# Side-chain replacements in a minibinder for a MaoC-like protein

Target, a bacterial MaoC-like domain-containing protein: MKKDFHITQEMIDRYGEINGDNDIIHYDVEYARNRGFKAPIAHGLMVQGYASALGAEMYGAQWFTRGEIEVKFVGPLYPDETITVEIDDEGRLNVAAGERTCIVGSARLRDAG

Starting minibinder, 67 residues: MIRIEFTSEKGRKVSLNVPADASEREVYAVATQLRKLLFPDPLDSLGSRSRITRDPDGEPGEIEFEN

The predicted pose of the binder on its target:
Amino acid sequence: MKKDFHITQEMIDRYGEINGDNDIIHYDVEYARNRGFKAPIAHGLMVQGYASALGAEMYGAQWFTRGEIEVKFVGPLYPDETITVEIDDEGRLNVAAGERTCIVGSARLRDAG
Amino acid sequence: MIRIEFTSEKGRKVSLNVPADASEREVYAVATQLRKLLFPDPLDSLGSRSRITRDPDGEPGEIEFEN
């Protein structure tokens, strides 16, 4: 199962406000560039949340009682990018912005009988 | 319960459980605060892992550390 999401700075700002994550790396261009990024970065957990939503679409109601998502954060995600979230038939998870892989992992049901 | 677990690139783990009826928003709000405990500088989370496991029969717990 595969779905595209468009990331905006407004989404990043709202996530930070709602969840109490106000680290400057998500908001300040000069700070981000001094740390080696081209722009402020998105919250990794915000994007993991999108992957979890795709898990819910794929596995249905059992996602909320038996779902397990595990990710490794391997690259930055930027505003004004479209990311592709994919969960394959074996539950392998990939998140990429074009050719740039940002998250790898899995989304599966525990102990599927 | 819903178990939220972070593992640093060097293998240090922090985890806790939240009620199984927590919304996705509540789960990710708690996950965000737990990440900040393990990685005060958000850039240190690159290479780290996050795992969220849903197990209604799991017991509530304290924040746990593993070496």

The site has two adjoining parts. The binder's helix faces target Y15, the stretch from I18 to D23, and the helix bearing L45 and Q48. The binder's third strand pairs with the target strand running from G67 to F73. All structures and binding effects here are computed, and only experiments could confirm them.

Each variant is compared with the parent, the best design so far, and its replacements carry forward only if it becomes the new parent.

## Variant 1

What follows from L to Y at position 46, R to W at position 49 and D to E at position 55?

Prediction: The variant outperforms the start in silico and becomes the parent. In a binder loop, Y46 keeps leucine's contacts with target V74 and G75 and adds F73 and P76. On the pairing strand, W49 removes a positive charge beside target K72 and lies across E70, V71 and K72. Binder E55 still touches target R110 but loses the salt bridge. Broader packing and less repulsion plausibly help, though their shares cannot be separated.

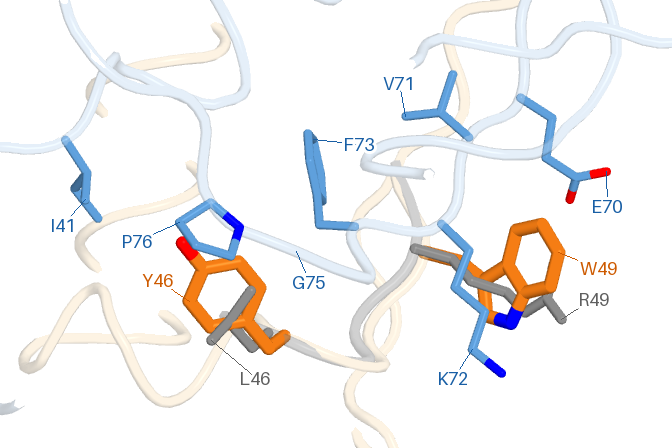
L to Y at position 46 and R to W at position 49 near target E70 to F73, G75 and P76, with old side chains gray, new ones orange and target residues blue. Only one of the repeated predictions is pictured each time, with dashes for its possible hydrogen bonds; the discussion ignores those that don't recur across predictions.

## Variant 2

Does V to I at position 18 matter?

Prediction: The replacement is computed to be favorable and is carried forward. This second-strand position has no lasting target contact with either side chain. Elsewhere, binder K36 gains a salt bridge to target D21. The extra methyl group may adjust the binder's own packing, but the contacts establish no cause.

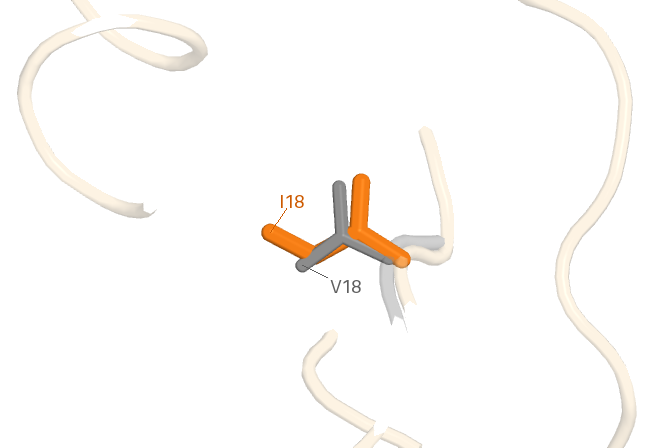
V to I at position 18, with no target residue nearby.

## Variant 3

How do Y to F at position 46, W to V at position 49 and R to Y at position 51 fare?

Prediction: Together they underperform in silico. Binder F46 trades target F73 and V74 for I41, and the smaller V49 no longer reaches target V71. Binder Y51 hydrogen-bonds to target E68 but forfeits arginine's salt bridge to E70. Reduced packing, lost charge pairing or both could be responsible.

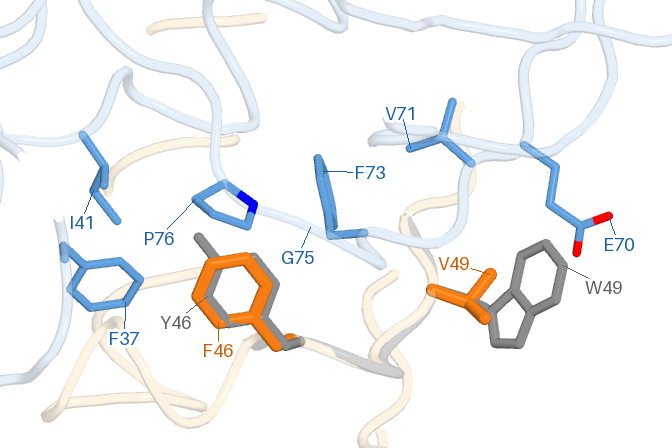
Y to F at position 46 and W to V at position 49, near target I41, E70, V71, F73 and P76.

## Variant 4

What happens with A to L at position 31 and T to R at position 32?

Prediction: The calculation disfavors this pair in the helix. Binder L31 touches target L45, as alanine does. Binder R32 keeps the hydrogen bond to target Y15 and adds one to N19, yet binder F6, E24 and R25 lose their respective contacts with target L45, S52 and I18. The added bulk may shift how the helix sits.

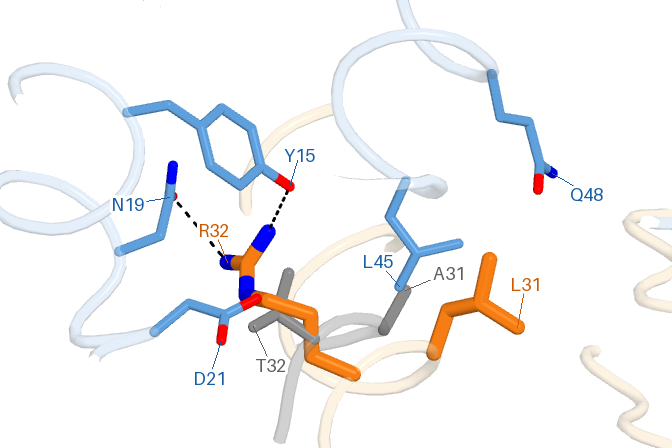
A to L at position 31 and T to R at position 32, near target Y15, N19, D21 and L45.

## Variant 5

What does K to A at position 10 do?

Prediction: The computed effect is about neutral, so the parent stays. Neither side chain at this loop position engages the target, which suggests that the lysine is dispensable.

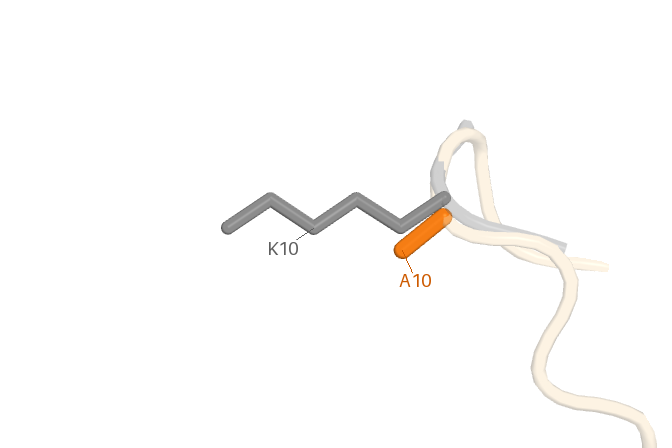
K to A at position 10, with no target residue nearby.

## Variant 6

What comes of V to I at position 14, Q to V at position 33 and F to E at position 65?

Prediction: The set is predicted to diminish binding. In the binder helix, Q33 hydrogen-bonds to the backbone of target N19 and G20, which valine's side chain cannot do. Strand positions 14 and 65 lie off the interface but could affect the binder's fold, so the loss cannot be assigned to position 33 alone.

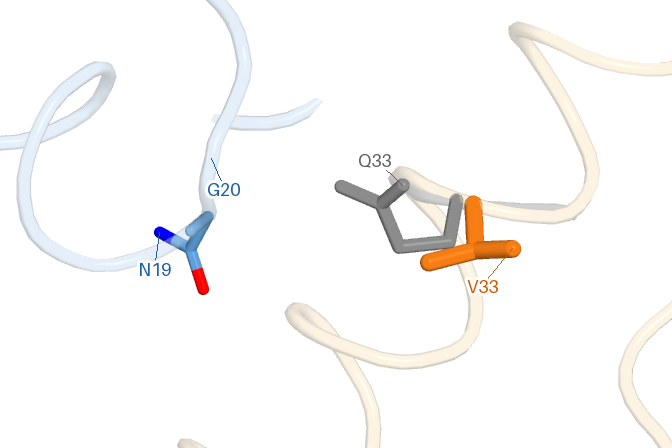
Q to V at position 33, beside target N19 and G20.

## Variant 7

How does R to A at position 25 compare with the parent?

Prediction: The two are roughly level in silico. Arginine in the binder helix rests against target I18, whereas alanine only grazes N19. The salt bridge from binder K36 to target D21 also disappears, so neither interaction seems essential.

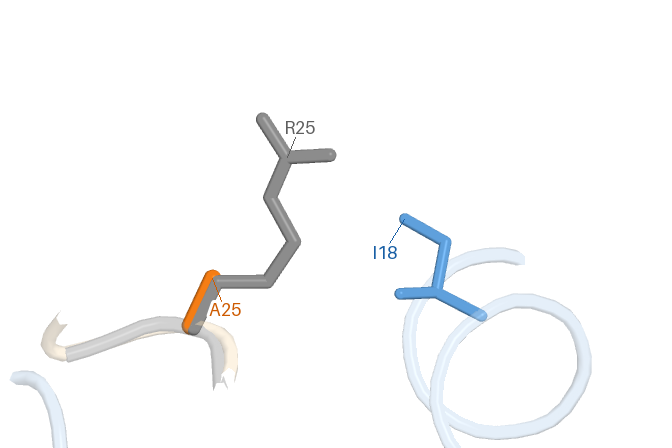
R to A at position 25, beside target I18.

## Variant 8

What results from F to L at position 39 and P to A at position 60?

Prediction: The predicted effect is positive, and this variant becomes the parent. Neither loop position holds a target contact before or after. Binder P42 gains packing against target I25, while binder K36 loses packing against target D21. The loops may settle differently, but the contacts leave the gain largely unexplained.

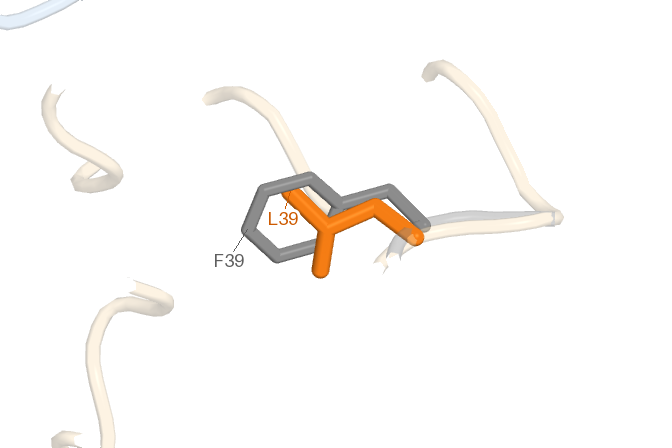
F to L at position 39, with no target residue nearby.

## Variant 9

What is the effect of T to Y at position 53?

Prediction: It is computed to be unfavorable. On the pairing strand, tyrosine still lies against target E68 and R110 but lacks threonine's hydrogen bond to E68. Binder R51 switches its salt bridge from target E70 to E68, and binder E55 leaves target R110. A short hydroxyl side chain appears to fit better among these charges.

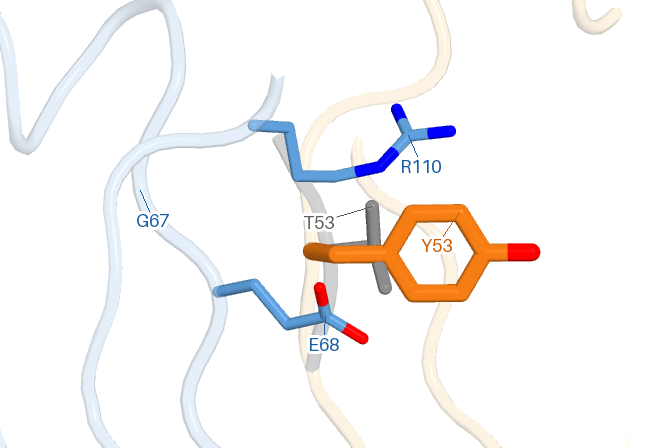
T to Y at position 53, near target G67, E68 and R110.

## Variant 10

What about L to K at position 16 with S to I at position 45?

Prediction: The calculation shows no clear preference, and the parent stands. Strand position 16 stays off the interface. In the binder loop, I45 packs against target F73, which serine only brushes. Binder E24 loses its contacts with target S52 and F64, so gains and losses may cancel.

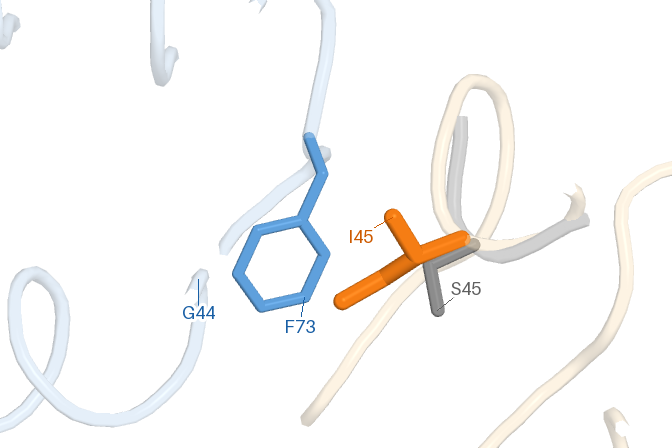
S to I at position 45, near target G44 and F73.

## Variant 11

How do K to A at position 10, R to A at position 25 and S to I at position 45 combine?

Prediction: Computed binding is essentially unchanged. Binder I45 again meets target F73, binder A25 gives up target I18, and position 10 remains out of contact. Pooling these replacements reveals no hidden benefit.

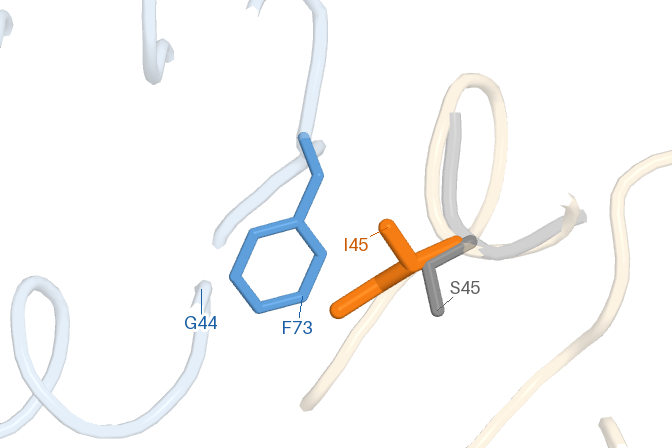
S to I at position 45, with target G44 and F73.

## Variant 12

What follows from K to A at position 10 with F to E at position 65?

Prediction: The variant underperforms by a wide margin in silico. Neither position has a lasting target contact, so the interface offers no explanation. Because alanine at position 10 is tolerated in variants 5 and 11, suspicion falls on binder E65, also present in variant 6. Putting a charge in place of an aromatic ring may disrupt the binder's hydrophobic packing.

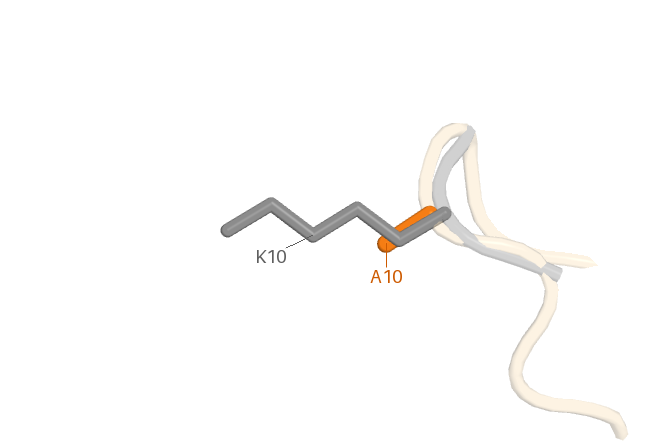
K to A at position 10, with no target residue close enough to show.

## Variant 13

What happens with R to I at position 25, R to A at position 35 and E to Q at position 55?

Prediction: The predicted effect is strongly negative. From the binder helix, R35 forms salt bridges with target D21 and D23 and packs against L45, whereas alanine merely skims L45. Binder I25 loses target I18, and Q55 keeps only a faint touch on target R110 and T65. Leaving the aspartates without their arginine is a likely cause, though that replacement is not isolated.

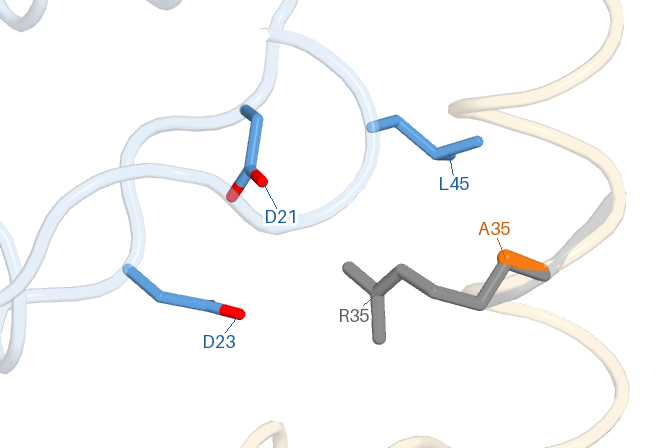
R to A at position 35, near target D21, D23 and L45.

## Variant 14

How do T to D at position 32 and R to T at position 54 fare?

Prediction: They are heavily disfavored by the calculation. Binder D32 retains the hydrogen bond to target Y15 but brings a negative charge close to target D21. On the pairing strand, T54 adds hydrogen bonds to the target backbone from T65 to G67 yet loses arginine's packing against F64. Repulsion, lost packing or both may outweigh the new bonds.

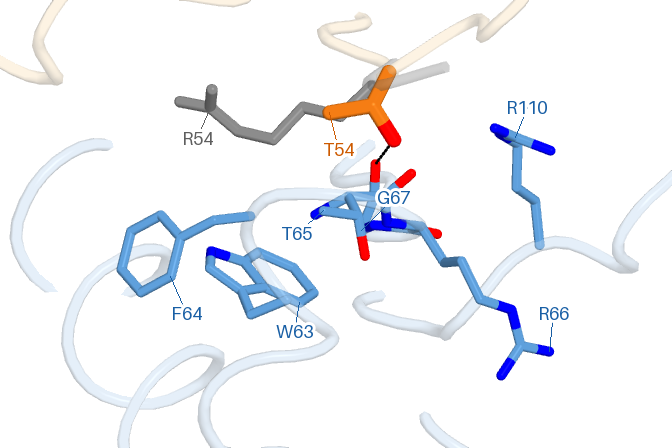
R to T at position 54, near target W63 to G67 and R110.

## Variant 15

What does R to A at position 25 do alongside S to I at position 45?

Prediction: The variant roughly matches the parent in silico. As in variant 11, the binder exchanges packing against target I18 for packing against F73, and its Q33 loses a hydrogen bond to target G20. Keeping lysine at position 10 makes no evident difference.

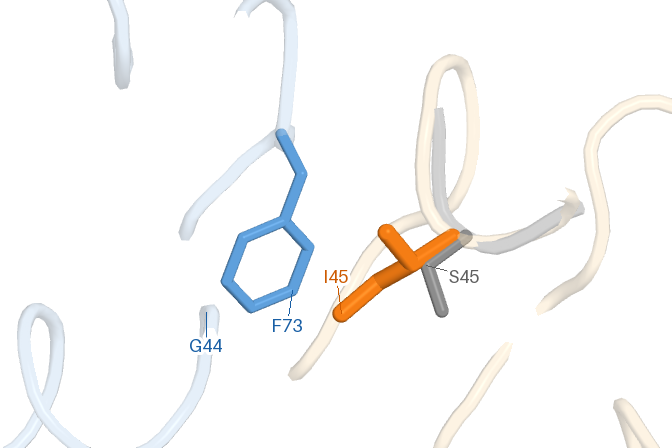
S to I at position 45, beside target G44 and F73.

## Variant 16

What results from R to F at position 25, W to L at position 49 and R to Y at position 51?

Prediction: These replacements are predicted to diminish binding sharply. The variant cannot be placed reliably on the target, so its contacts are unknown. In the parent, R25 touches target I18, W49 covers target E70 to K72, and R51 pairs with target E70. Variant 3 also alters positions 49 and 51, which tentatively implicates that pair.

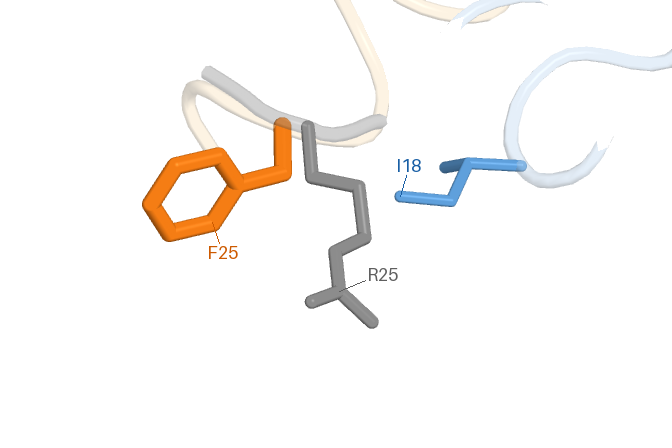
R to F at position 25 beside target I18, with the variant overlaid on the parent's pose.

## Variant 17

What about E to R at position 24, R to Y at position 51 and R to K at position 54?

Prediction: The combination is computed to be highly unfavorable. No trustworthy bound arrangement emerges. The parent uses E24 against target S52 and F64, R51 against target E68 and E70, and R54 against target F64 and T65. Reversing one charge, removing another and shortening an arginine to lysine could each contribute.

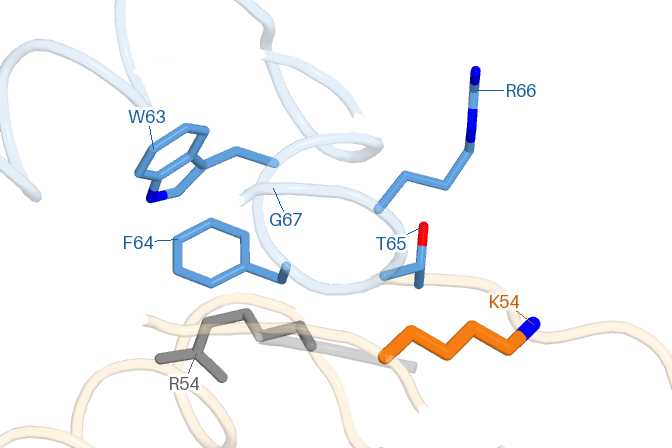
R to K at position 54, near target W63 to G67.

## Variant 18

How does R to A at position 25 behave alone in the current parent?

Prediction: The predicted effect is negligible, as in variant 7. Alanine again loses target I18 and only brushes N19, supporting the inference that this contact adds little.

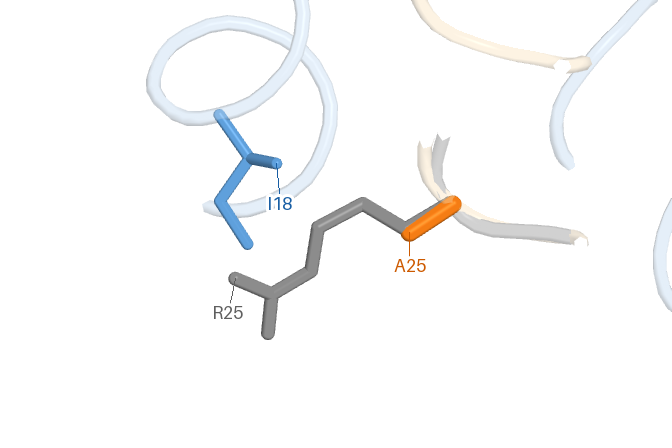
R to A at position 25, with target I18.

## Variant 19

What comes of Y to L at position 28, P to L at position 42 and S to A at position 50?

Prediction: The variant greatly underperforms in silico. Its position on the target is too uncertain to assign contacts. In the parent, helix residue Y28 lies against target L45, Q48 and G49, loop residue P42 meets target D23 and I25, and strand residue S50 hydrogen-bonds to target Q48. An aromatic ring, a loop constraint and a hydroxyl vanish together, and any of them could matter.

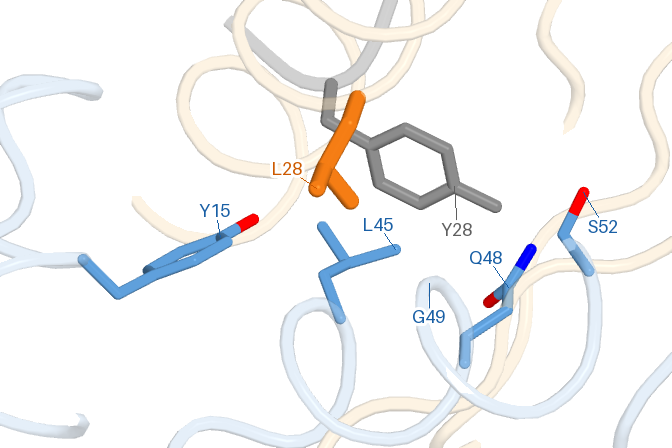
Y to L at position 28 near target Y15, L45, Q48, G49 and S52, with the variant overlaid on the parent's pose.

## What the target wants

The best design is variant 8, which far outperforms the start in silico and has a confidently modelled interface. It carries I18, L39, Y46, W49, E55 and A60, accumulated from variants 1, 2 and 8.

Final sequence: MIRIEFTSEKGRKVSLNIPADASEREVYAVATQLRKLLLPDPLDSYGSWSRITREPDGEAGEIEFEN

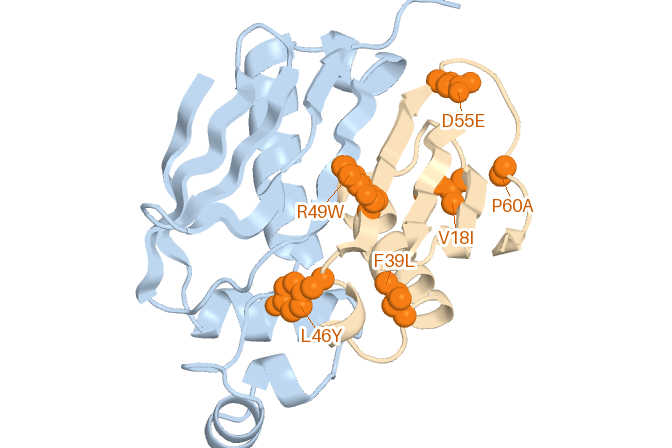
The final complex, with the target pale blue, the binder pale orange and side chains that differ from the start as orange spheres.

The predictions favor a binder strand paired with target G67 to F73, supported by broad aromatics: tyrosine at position 46 over target F73 to P76, and tryptophan at 49 beside target K72. They also favor arginine at 51 for target E70, threonine at 53 for target E68, and arginine at 54 against target F64.

In the helix, the favored design has an aromatic at 28 against target L45, compact residues at 31 and 32, a hydrogen-bond donor at 33, and arginine at 35 for target D21 and D23. Apart from position 53, these interface preferences rest on grouped replacements.

The calculations argue against like charges near target D21 or K72, tyrosine at binder position 53, and added bulk at 31 and 32 together. Binder positions 10, 25 and 45 tolerate some change without benefit. Away from the interface, the predictions favor binder I18, L39 together with A60, and phenylalanine over glutamate at 65, possibly because they support the fold that presents both helix and strand.